# Fitting a helical minibinder to ribonuclease VapC

This site on ribonuclease VapC from Microbacteriaceae posed a problem of mixed chemistry. Its largely helical surface set aromatic and aliphatic side chains beside acids, bases and a histidine. A binder had to cover the oily parts without leaving the polar groups short of partners.

Target sequence: MATEHRRARYLIDNSVWARLSTDPEVVAALKAFVDFAAPDDVLICPPIAAEVGFGARTPAEHRALREHLSAFPECNEHPTADETMSIQTRLCEGGLLRAAGAMDTVIAAYAIKNEATLLHYDRDFEHIGSVEPQFRHEWIVPRGSLR

Starting minibinder, 94 residues: EIEELFERLERLNEVAQETLERLEGTDDEDVREWGRHLLNMNEIAAVLSAKAIEAAIEASGENPEEARELLEEVIRTHERIIREAREELERAER

All structures and binding effects described here were predicted by computation, and none should be taken as an experimental result. Each mutant was made from the best design so far and compared with it. Substitutions always refer to the binder, whose second helix supplied most of the starting interface.

## 1. V47L and K51Y

With V47L and K51Y, predicted affinity fell. Binder Val47 and Lys51, on helix 2, had both rested against target Val34. The mutant could not be placed reliably on the target, so its contacts were unknown. Bulkier side chains may have crowded this end of the helix, but their effects could not be separated. The starting design was retained.

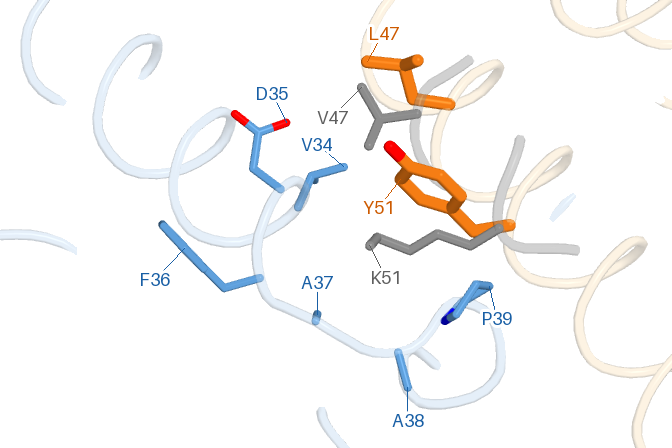
K51Y and V47L near target Val34 to Pro39, with old side chains in gray, new ones in orange and target residues in blue. Throughout, dashed lines are the polar contacts of just the one model drawn; some don't hold up in repeat predictions, and the text doesn't count them.

## 2. E43F, I81V and E88L

Combining E43F, I81V and E88L left predicted affinity about the same. Binder Phe43 still lay against target Lys31 but could not form the glutamate's salt bridge. On binder helix 3, the shorter Val81 kept target His68 and lost Glu67, while Leu88 found no lasting partner. Binder Trp34 gained contact with target Ala56 and a hydrogen bond to Glu61, perhaps offsetting the losses. Nothing was carried forward.

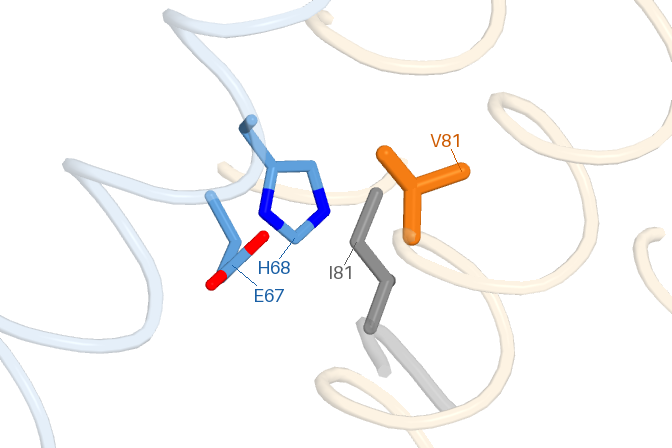
I81V beside target Glu67 and His68.

## 3. D30N, E43K and R80E

The substitutions D30N, E43K and R80E were expected to reduce affinity sharply. Binder Asp30, Glu43 and Arg80 had formed salt bridges with target Arg57, Lys31 and Glu67, respectively. The mutant neutralized the first and reversed the other charges, and no dependable binding arrangement emerged. Lost attraction and new repulsion were a plausible joint cause. It was discarded.

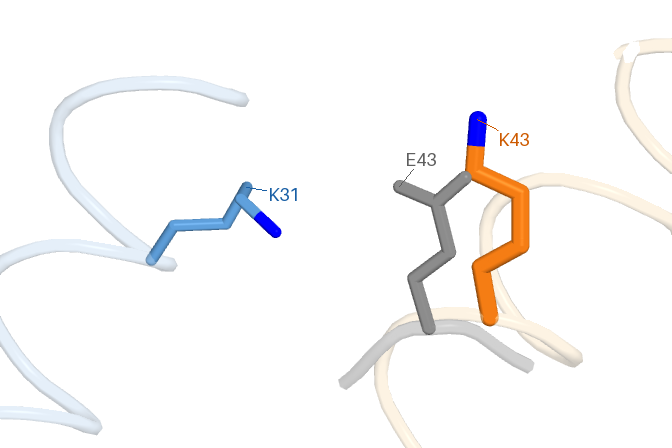
E43K beside target Lys31.

## 4. E88R

Predicted affinity hardly moved with E88R. Binder Glu88, on helix 3, had only grazed target Ala60 and Glu61, and arginine made no persistent contact despite the nearby acid. Packing shifted elsewhere around target Ala64, Leu65 and His68, with both gains and losses. Charge at this peripheral position seemed to matter little, and the substitution was not kept.

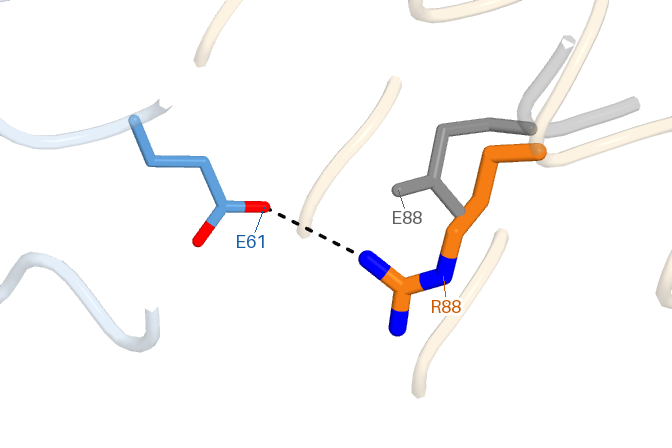
E88R near target Glu61, with the old binder laid onto the new pose.

## 5. V47N and L48M

Predicted affinity rose with V47N and L48M. Binder Asn47 gave up the valine's contact with target Val34. Met48 retained the leucine's contacts with target Val34 and Val42 and also reached Phe72, a hydrophobic patch that might suit a long, flexible side chain. Binder Asn42 and Ala45 also gained a hydrogen bond and packing, respectively, with target His68. Neither substitution could be credited alone, and both entered the best design so far.

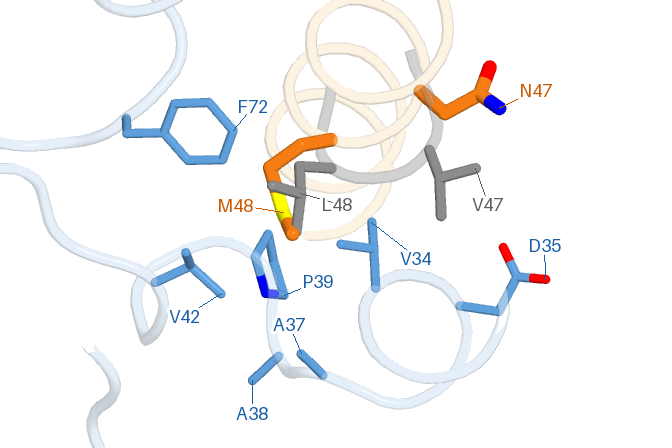
L48M and V47N near target Val34, Pro39, Val42 and Phe72.

## 6. M48L, S49D and A67R

Together, M48L, S49D and A67R were expected to reduce affinity. Binder Leu48 touched the same target residues as methionine had, so reaching Phe72 did not require methionine. Binder Asp49 brought a charge to the edge of target Ala71 and Phe72, and Arg67 stayed out of contact. Binder Ala45 gained target Phe72, but Lys51 lost its hydrogen bond to the target's Ala37 backbone. That loss or the poorly partnered aspartate may have contributed. The mutant was dropped.

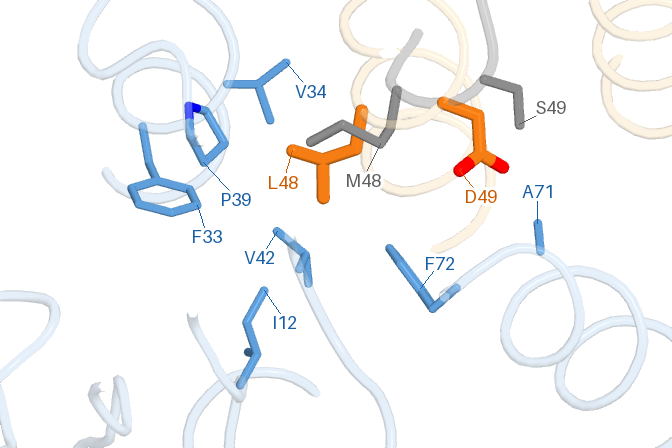
M48L and S49D near target Val34, Val42, Ala71 and Phe72.

## 7. R36K, E43I and I44M

The mutant carrying R36K, E43I and I44M fell in predicted affinity. Binder Lys36 preserved the arginine's packing and backbone hydrogen bond at target Ser21, but Ile43 lost the salt bridge to target Lys31. Binder Met44 kept target Leu30 and Lys31 while trading Trp17 and Val34 for Val27. Branched isoleucine may have fitted this hollow better, although the missing salt bridge was another possible cause. None of these was kept.

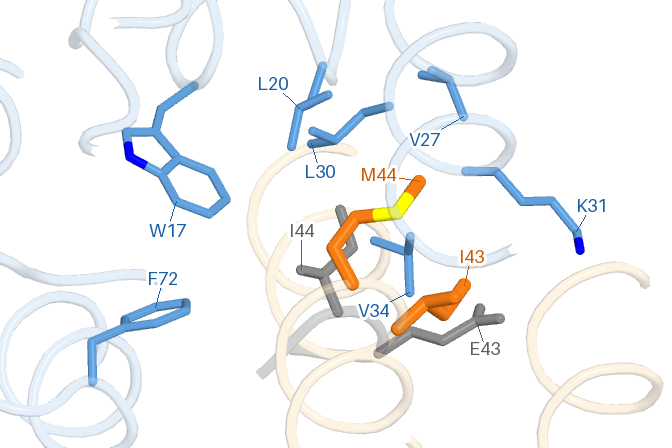
I44M and E43I near target Trp17, Val27, Leu30, Lys31 and Val34.

## 8. E33D, N40D and I81N

A large drop in predicted affinity followed E33D, N40D and I81N. Binder Glu33 had lain against target Thr22, and Ile81 had only brushed the target around His68. Binder Asn40 had hydrogen-bonded to target Lys31 and the Leu20 backbone. Aspartate lacks the amide NH₂ that can donate to a backbone carbonyl, which offered one explanation, but the modelled complex was too uncertain to check it. The mutant was set aside.

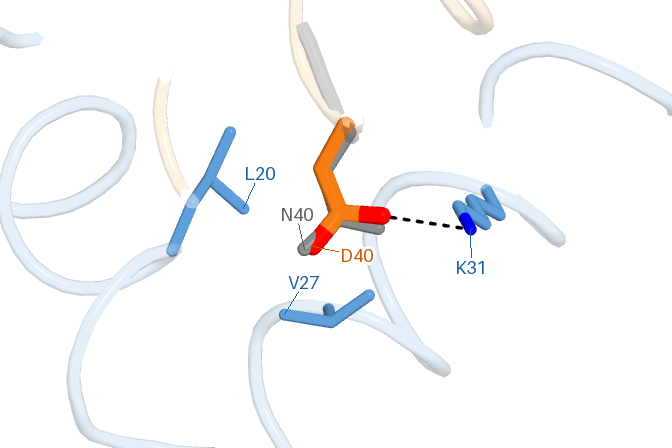
N40D near target Leu20, Val27 and Lys31.

## 9. H37N, A45S and K51Y

With H37N, A45S and K51Y, predicted affinity fell steeply. Binder His37 had hydrogen-bonded to the target's Trp17 backbone and lain against Ser21 and Leu65, while binder Ala45 sat against target His68. Binder Lys51 had donated hydrogen bonds to the backbone of target Val34, Asp35 and Ala37, a role tyrosine could hardly copy. No trustworthy pose resulted. K51Y had now appeared in two weaker mutants, though never alone, and all three substitutions were dropped.

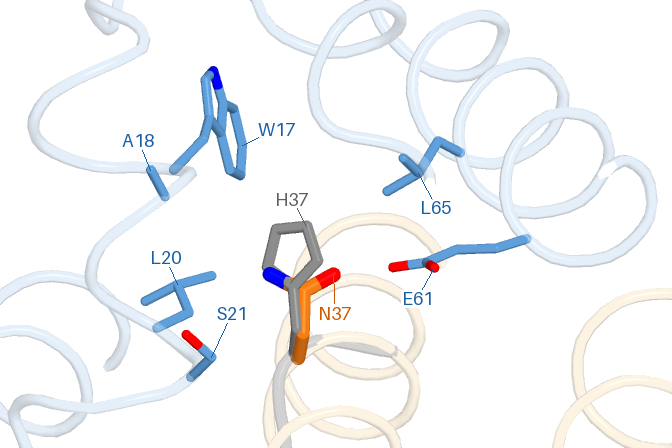
H37N near target Trp17, Ser21 and Leu65.

## 10. N40D and I44V

Pairing N40D with I44V was expected to reduce affinity. Binder Asp40 still lay against target Leu20 and Val27 but lost the hydrogen bonds to the Leu20 backbone and Lys31, consistent with a need for the amide. The shorter binder Val44 retained target Trp17 and Leu30 but no longer reached Lys31 or Val34. Binder His37 also lost its bond to the target's Trp17 backbone. The best design so far was unchanged.

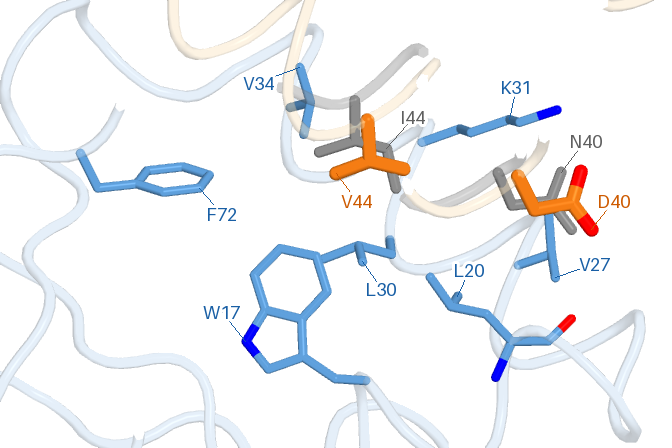
I44V and N40D near target Trp17, Leu20, Leu30, Lys31 and Val34.

## 11. M41V and A45Q

Predicted affinity fell greatly with M41V and A45Q. Binder Met41 had reached target Trp17, His68 and Leu69 at the center of the interface, with Ala45 one turn along against His68. Valine might have left a cavity, and glutamine might have crowded the histidine. Without a credible pose, both ideas remained inferences, and the pair was discarded.

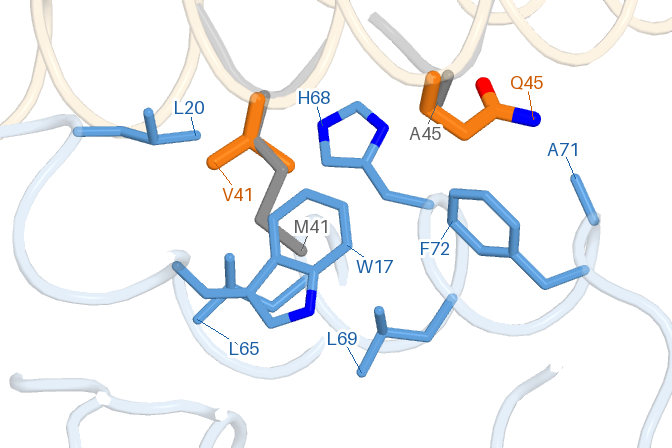
M41V and A45Q near target Trp17, His68, Leu69 and Phe72.

## 12. E33I

E33I made no appreciable difference to predicted affinity. Binder Glu33 had rested on target Thr22, whereas isoleucine only skimmed Ser21, and binder Ile44 picked up target Leu20. This polar edge apparently offered a hydrophobic side chain little to bury against. Glu33 was retained.

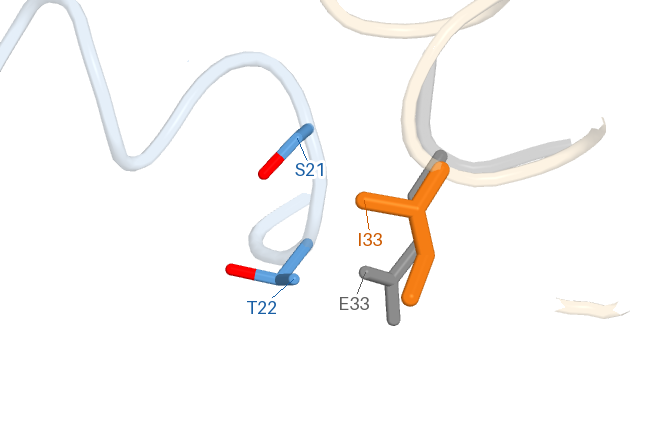
E33I beside target Ser21 and Thr22.

## 13. L38Q

L38Q was expected to enhance affinity. In the best design so far, binder Leu38 on helix 2 had made only glancing contact with target Ala64 and His68. Glutamine formed a hydrogen bond to His68, and binder His37 gained packing against target Ala18. The amide probably suited the polar imidazole ring better than a loosely packed leucine did. This gain belonged to a single substitution, which was carried forward.

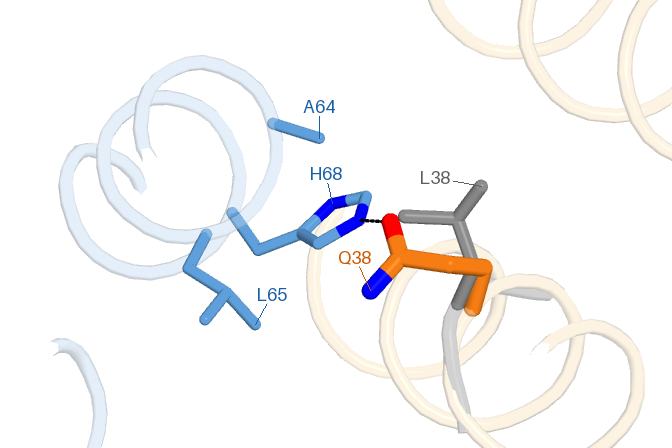
L38Q near target Ala64, Leu65 and His68.

## 14. D30W, E43V and A45L

Introducing D30W, E43V and A45L lowered predicted affinity substantially. Binder Trp30 lay against target Arg57 and Glu61 and hydrogen-bonded to the latter, while binder Leu45 reached target Phe72 as well as His68. However, target Lys31 lost both its salt bridge from binder position 43 and its hydrogen bond from Asn40, and binder Met48 left target Pro39. The added bulk may have displaced the helix, so new contacts were no guarantee of a better fit. The mutant was not kept.

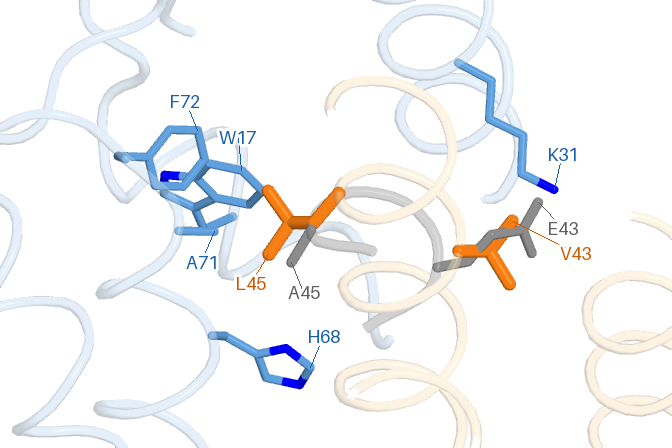
A45L and E43V near target Lys31, His68 and Phe72.

## 15. W34V, N42S and A55E

With W34V, N42S and A55E, predicted affinity rose. Binder Trp34 had packed against target Glu61 and Leu65, whereas its valine replacement only grazed Arg57 and Glu61. Binder Ser42 largely withdrew from target His68, and Glu55 settled against target Pro39. Binder Asp30 regained its salt bridge to target Arg57, and Met41 exchanged target Leu69 for Leu65. Smaller side chains may have let the helix seat better, though no substitution was isolated. All three joined the best design so far.

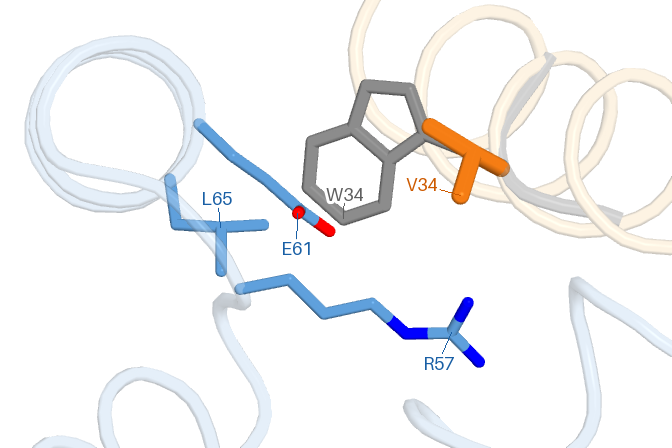
W34V near target Arg57, Glu61 and Leu65.

## 16. M48L and K51R

M48L with K51R was expected to reduce affinity. Binder Leu48 kept target Val34, Val42 and Phe72 but lost Pro39. Binder Arg51 retained the hydrogen bond to the target's Val34 backbone, lost the one to Ala37, and packed against Ala38 instead of Pro39. Binder Glu33 gained a salt bridge to target Arg57, while Asn40 lost its bond to target Lys31. Even these conservative substitutions seemed to loosen the fit around Pro39, and neither was kept.

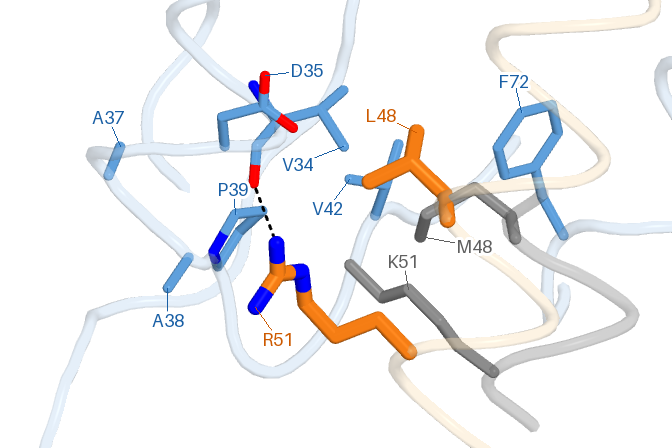
M48L and K51R near target Val34, Ala37, Ala38, Pro39 and Phe72.

## 17. R8E and A67L

Predicted affinity stayed roughly level with R8E and A67L. Binder position 8 on helix 1 and position 67 on helix 3 made no sustained target contact before or after, which probably explained the indifference. The pair was not carried forward.

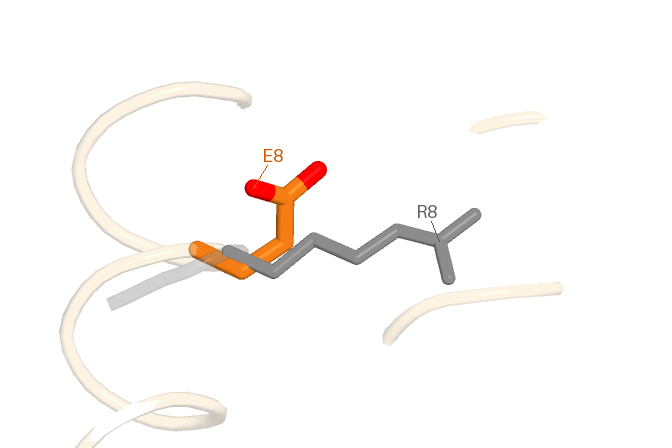
R8E, with no target residue close enough to be drawn.

## 18. R8E

R8E alone left predicted affinity essentially unchanged. Neither arginine nor glutamate at binder position 8 engaged the target. This suggested that the previous mutant had not concealed two opposing effects. Arg8 was retained.

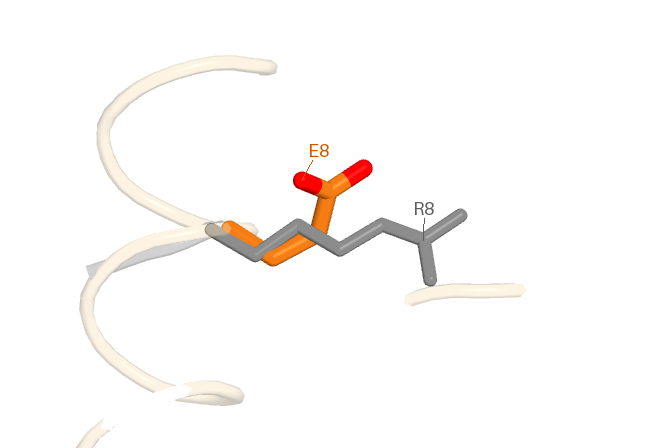
R8E on the binder, with no target residue near enough to appear.

## What this target wanted from a binder

The best design overall was mutant 15, which carried W34V, L38Q, N42S, V47N, L48M and A55E. Its predicted affinity was far higher than that of the starting design, and its interface was modelled with confidence.

Final sequence: EIEELFERLERLNEVAQETLERLEGTDDEDVREVGRHQLNMSEIAANMSAKAIEEAIEASGENPEEARELLEEVIRTHERIIREAREELERAER

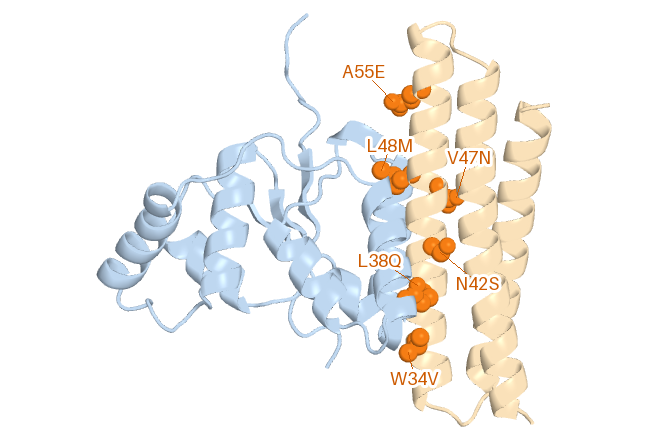
The final complex, with the target in pale blue, the binder in pale orange and side chains that differ from the start as orange spheres.

The predictions favored a closely fitted hydrophobic strip along binder helix 2. Binder Met41 covered target Trp17, Leu20, Leu65 and His68; Ile44 covered target Trp17, Leu30, Lys31 and Val34; and Met48 spanned target Val34, Pro39, Val42 and Phe72. A small alanine at binder position 45 sat against target His68.

Around that strip, they favored well-placed hydrogen bonding. Binder Gln38, paired with target His68, had the clearest individual support. Binder Arg36, His37 and Asn40 bonded to the target backbone at Ser21, Trp17 and Leu20, respectively, and binder Lys51 to that of target Val34 and Ala37. Complementary charges completed the rim, with binder Asp30, Glu43 and Arg80 facing target Arg57, Lys31 and Glu67.

The predictions disfavored mutants that reversed rim charges, put aspartate at binder position 40, enlarged Ala45, or replaced Met41, Ile44, Met48 or Lys51, although each of these changes came with others. Substitutions at binder positions 8 and 88, and isoleucine at 33, offered little. Overall, predicted affinity benefited more from matching side-chain shape and polar partners than from adding hydrophobic bulk.